# Editing a minibinder against a clostridial aldose 1-epimerase

Target, aldose 1-epimerase from Clostridia: MEFICVEETENSVTHLLESTDETKKAWPYEFQLYITHTLEGRDLTVAWKVVNKDQEIMYFTVGAHPAFNVPILPGTKREDYHLTFSGQKELTYHLLDTRYGTAIPDKVYTLVLENGSCQITEGMFDKDALIFDDGQISKAGIALPDGTPYVEISCEGFPNFGIWSAGDAPFVCLEPWMGRCDNTGYDKELSQKANINMLEPEDVFDKSYVISVR

Starting minibinder, 67 residues: MRRRRLRGRSVIVERYPDGGLVEYALAVFQDDDGRRIVVVSNVQFKRRSRNPPPPRRLIEEAFREYR

The binder's third strand paired with the backbone of target T61 to A67. Its first two strands covered a largely hydrophobic target sheet, and its helix lay against target F171. All structures and binding effects described here came from computation, not measurement.

Each variant was made from the running best, initially the starting design, and only improvements were carried forward. Edits always refer to the binder.

## 1. L6Y

Binder L6, in the first strand, rested on target V13. The prediction for L6Y was that binding stayed flat. The tyrosine met target L39 instead, apparently trading one hydrophobic contact for another.

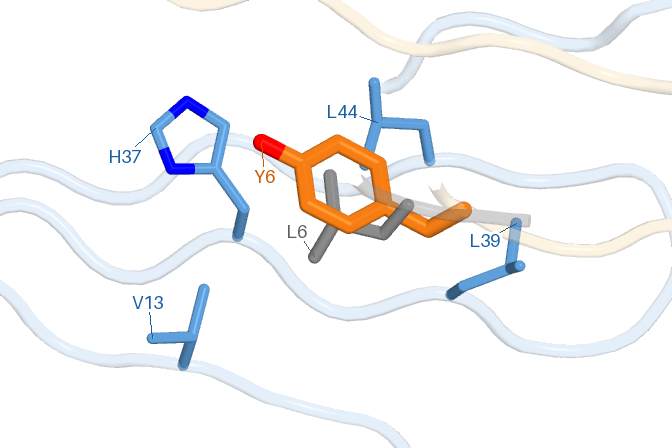
L6Y, with the old side chain gray, the new one orange, and target V13, H37, L39 and L44 blue. Here and below, any dashes link polar atoms that lie close in one sampled model; some don't hold up in repeat predictions, and the text doesn't count them.

## 2. R4T

Binder R4, in the first strand, lay against target L39 and V213, near the like charge of target R42. The R4T variant was predicted to perform on par with the running best. Threonine only grazed target L39, so lost packing may have offset relief from repulsion.

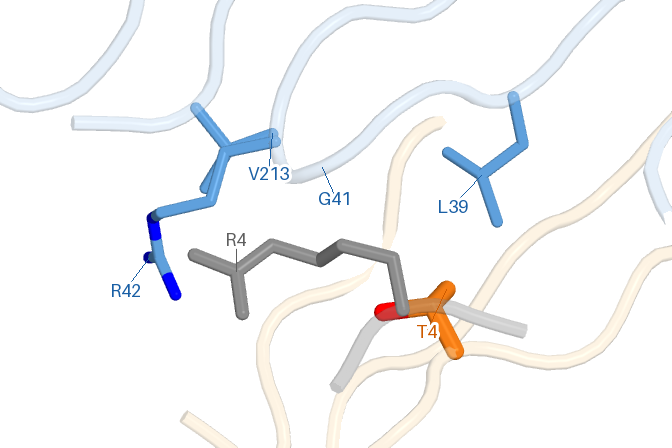
R4T with target L39, R42 and V213.

## 3. R4L/S49R

Binder R4 was replaced again, along with loop residue S49, which brushed target D182. Compared with the running best, R4L/S49R showed no change in predicted affinity. Leucine kept the contacts with target L39 and V213, while the new arginine merely skimmed target Y100 to T102 and D182, probably adding little.

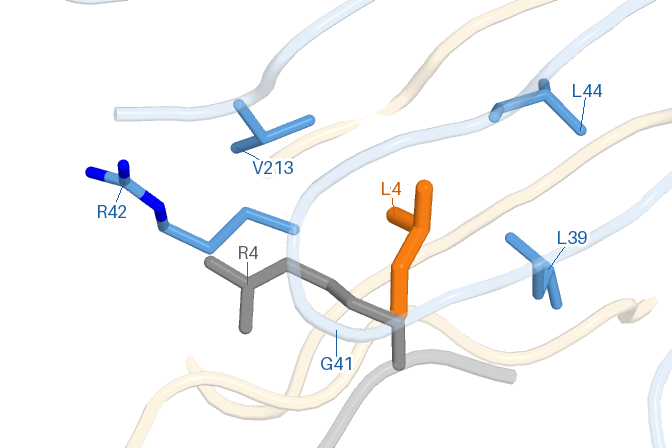
R4L with target L39, R42, L44 and V213.

## 4. N42D/F63L

Binder N42, in the third strand, paired with target G63 and touched target W177. Binder F63, in the helix, sat against target A67, F68, N69 and F171. Scoring N42D/F63L suggested unchanged binding. Aspartate added a hydrogen bond to target H65, while leucine retained only target F171. A gain may have masked a loss, but neither edit was tried alone.

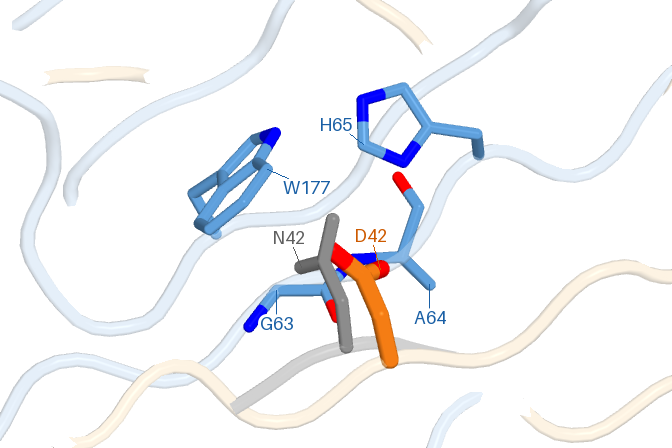
N42D with target G63, H65 and W177.

## 5. R36V/I59T

Binder R36, in the third strand, made a backbone hydrogen bond to target N69, and helix residue I59 leaned on target F171. With R36V/I59T, predicted binding worsened. The binder could not be placed reliably, leaving no contacts to interpret. Polar threonine may have weakened the helix's hydrophobic face, although valine could also have been responsible.

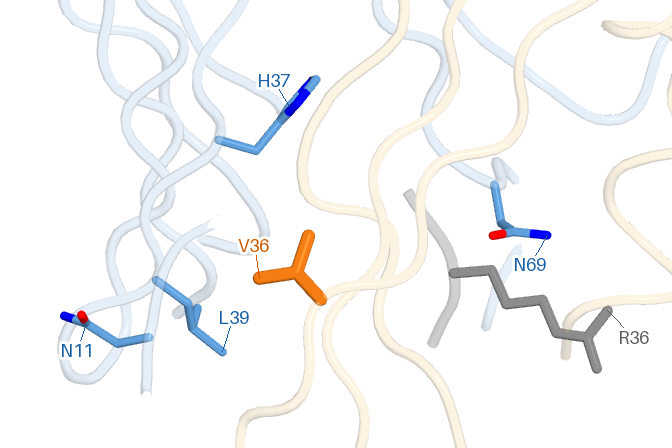
R36V laid onto the earlier design's pose, with target H37, L39 and N69.

## 6. R2K/S41T

Binder R2, in the opening loop, lay near target R42, and third-strand S41 touched and hydrogen-bonded to target W48. For R2K/S41T, the computed call was flat binding. Lysine found no lasting partner, and threonine gave up target W48 for a light touch on target V46. The serine's hydrogen bond therefore seemed dispensable in this setting.

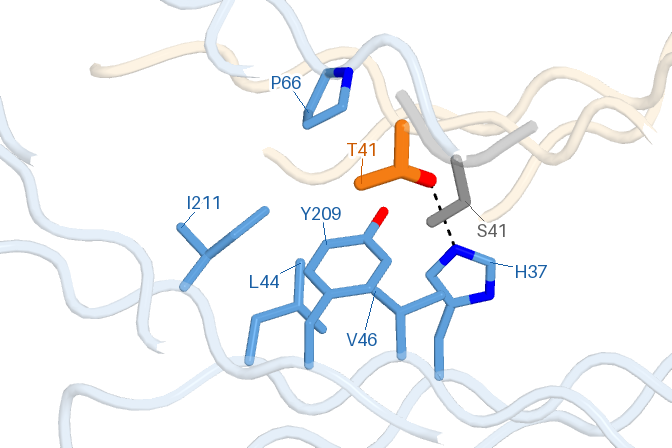
S41T with target V46, P66 and I211, the old binder laid onto the new pose.

## 7. I37E

Binder I37, in the third strand, nestled among target F68, I211 and V213. The I37E variant was predicted to perform worse than the running best. No dependable pose emerged, plausibly because burying a carboxylate among nonpolar side chains strips away its water without compensation.

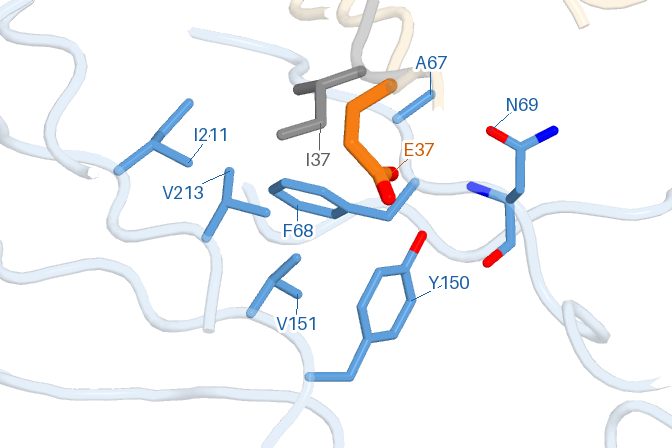
I37E laid onto the earlier design's pose, with target F68, I211 and V213.

## 8. R36L

Binder R36 held target N69 through its backbone. Compared with the running best, the binder carrying R36L showed a large gain in predicted affinity, and the edit was carried forward.

Binder L36 added a backbone-to-backbone hydrogen bond with target N69, and its neighbor R35 moved from target Y150 to I72. The leucine side chain had no packing partner on the target, so it probably helped by settling the strand into longer pairing. Valine had not given this result alongside I59T, so the benefit could not be assumed for every hydrophobic residue.

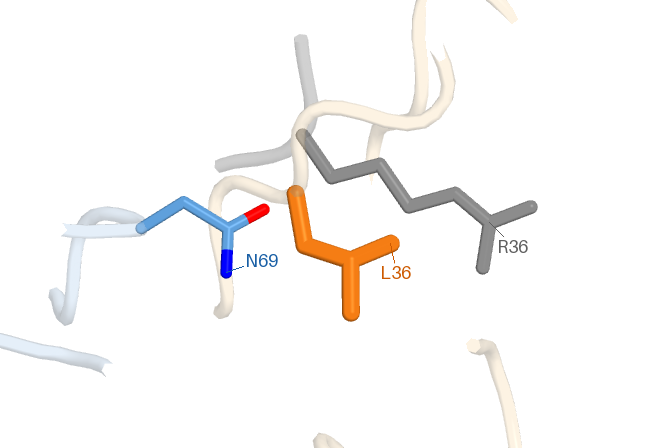
R36L with target N69.

## 9. R48L/F63Y

Binder loop residue R48 now grazed target L190, while binder F63 still covered target A67 to N69 and F171. Scoring R48L/F63Y predicted much poorer binding. Leucine only brushed target D182, tyrosine only brushed target N69, and binder L36 lost its hydrogen bonds. The added hydroxyl may not have fitted the phenylalanine's niche, though the two edits were not separated.

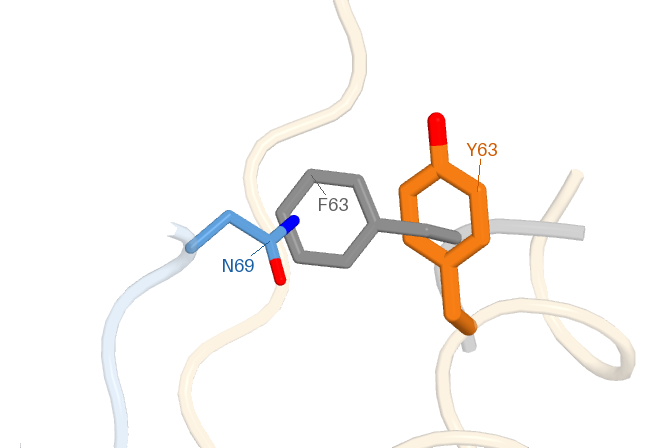
F63Y with target N69, the old binder laid onto the new pose.

## 10. F63Q

This edit replaced only binder F63, the ring against target A67 to N69 and F171. With F63Q, modelled binding worsened sharply. The pose shifted, and glutamine made just glancing contact with target N69 and P170. A flexible polar amide was presumably a poor substitute for a broad nonpolar ring.

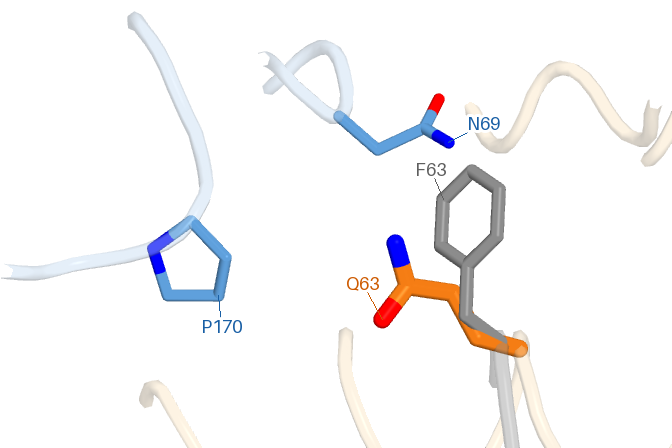
F63Q with target N69 and P170, the old binder laid onto the new pose.

## 11. F63V

The same binder ring was next exchanged for valine. The computed call for F63V was that binding fell steeply. Valine scarcely reached target N69, and binder L36 lost its backbone pairing there. Hydrophobicity alone seemed insufficient: valine is short and suits helices poorly. The longer leucine had reached target F171 and been tolerated, though alongside N42D and before R36L.

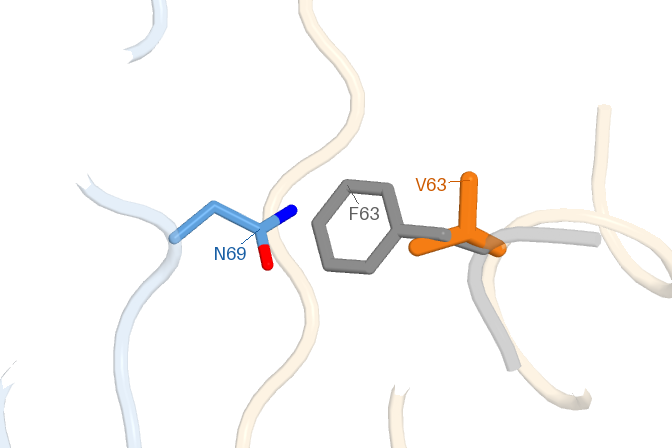
F63V with target N69, the old binder laid onto the new pose.

## 12. K46P

Binder K46, ending the third strand, made backbone hydrogen bonds to target W27 and Y59 and lay against target Y59 and L190. The K46P variant was predicted to perform worse than the running best. Those bonds disappeared and the packing faded. Proline lacks an amide hydrogen and constrains the backbone, which likely disrupted the strand pairing.

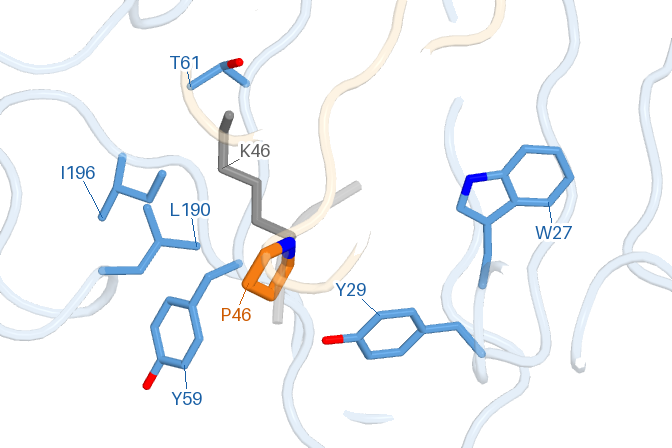
K46P with target W27, Y59 and L190.

## 13. R4L

In the running best, binder R4 only skimmed target G41. The binder carrying R4L showed a large gain in predicted affinity and became the running best.

Leucine settled onto target L39 and V213, and binder R2 gained contacts with target V213 and R214. Leucine probably suited this nonpolar patch by shedding the charge while offering more reach than threonine. The same edit had made no difference in variant 3, where S49R or the absence of R36L may have hidden its value.

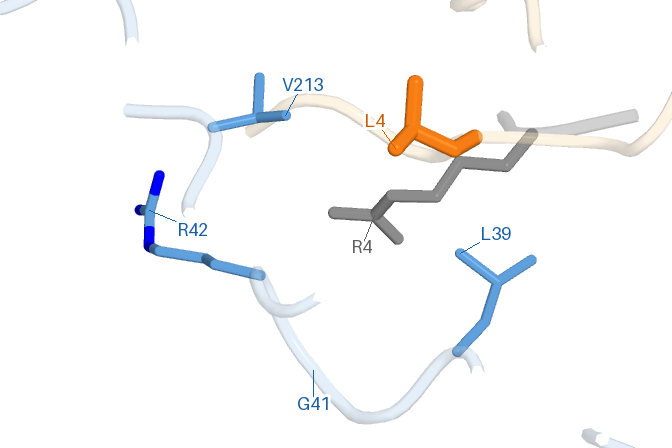
R4L with target L39, G41 and V213.

## 14. R35N

Binder R35, early in the third strand, rested on target I72. Scoring R35N predicted poorer binding. Asparagine kept that contact, so the local packing did not explain the result. Farther away, binder N51 lost contacts with target T102 and D182.

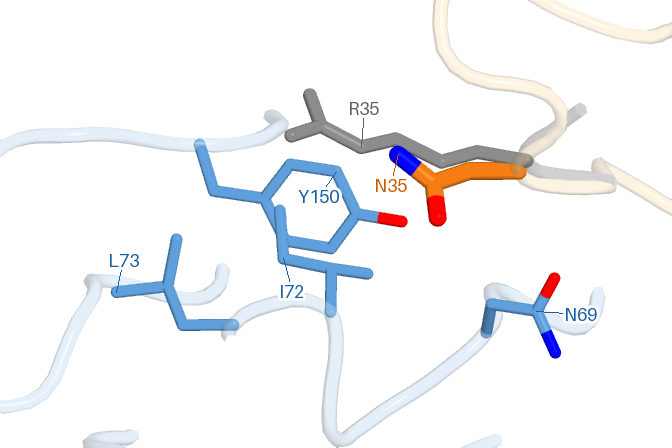
R35N with target N69, I72 and Y150.

## 15. R9V/V43F

Binder R9, in the first strand, touched and hydrogen-bonded to target H15, and third-strand V43 sat against target L33 and V62. With R9V/V43F, predicted binding worsened greatly.

Binder V9 kept the touch but lost the hydrogen bond. Phenylalanine additionally reached target I35, W48 and V50, yet binder F45 lost target F31 and binder K46 lost its bond to target W27. The ring may have crowded its neighbors out of place, although R9V could have shared the blame.

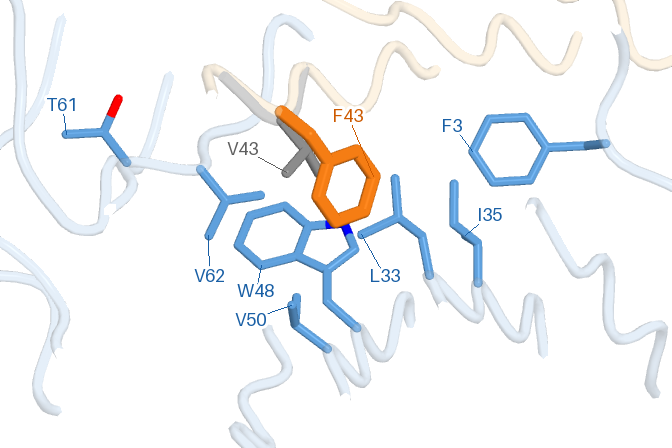
V43F with target L33, I35, W48, V50 and V62.

## 16. R2V

Binder R2 now lay on target V213 and hydrogen-bonded to the backbone of target R214. The prediction for R2V was that binding went down. Valine kept the packing, but its side chain could not donate that bond, a likely cause. Lysine had been tolerated in variant 6, before binder R2 made this bond.

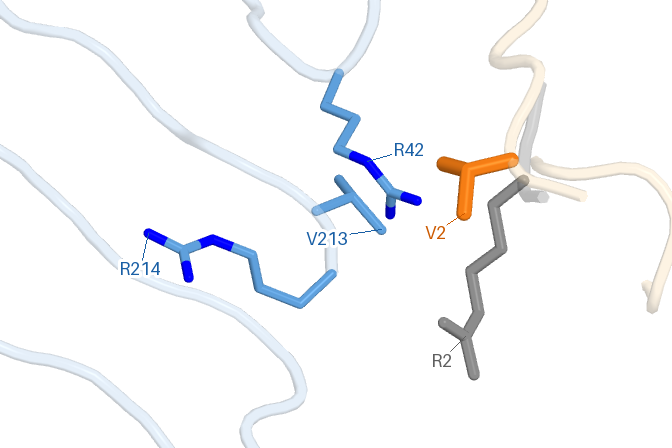
R2V with target R42, V213 and R214.

## 17. G20L/E23V

In the binder's second strand, G20 paired with the backbone of target A26, and E23 lay against target L17 and L33. The G20L/E23V variant was predicted to perform better than the running best, and both edits were kept.

Valine held the same nonpolar partners without a charge, plausibly making burial cheaper. Leucine hardly met target A26, but binder G19 took over the backbone bond. Neither edit could be credited alone.

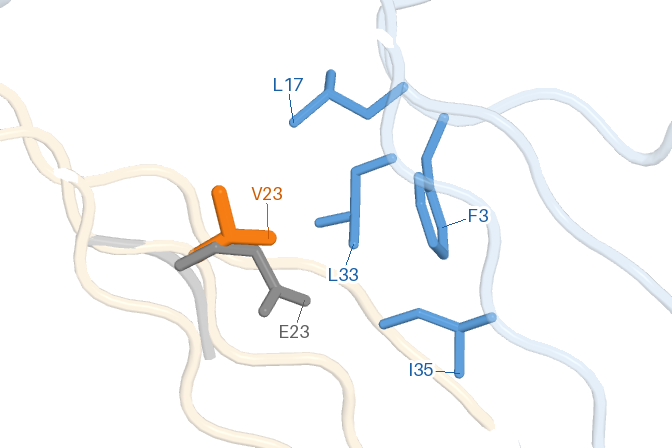
E23V with target F3, L17, L33 and I35.

## The final design and the target's preferences

The overall best carried R4L/G20L/E23V/R36L. Its predicted binding was far better than that of the start, and its interface was modelled with confidence.

Final sequence: MRRLRLRGRSVIVERYPDGLLVVYALAVFQDDDGRLIVVVSNVQFKRRSRNPPPPRRLIEEAFREYR

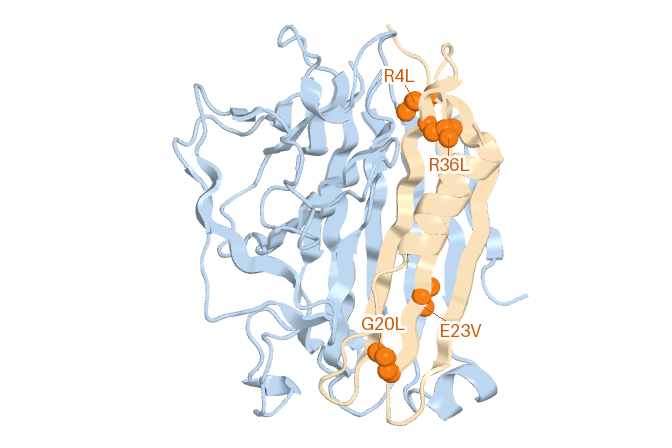
The final complex, with the target pale blue, the binder pale orange, and side chains that differ from the start as orange spheres.

The predictions favored a binder strand paired with the target backbone from Y59 to N69, with leucine at binder position 36 and no proline at 46. Around it, they favored nonpolar binder side chains of fitting size: L4 on target L39 and V213, I37 on target F68, and F63 against target A67 to N69 and F171. Paired edits suggested, less firmly, valine at binder positions 23 and 43, leucine at 20 and isoleucine at 59.

At the rim, binder R2 was preferred to valine and R35 to asparagine. The predictions argued against a buried charge at binder position 37, a short or polar-tipped side chain at 63, and possibly a bulky ring at 43.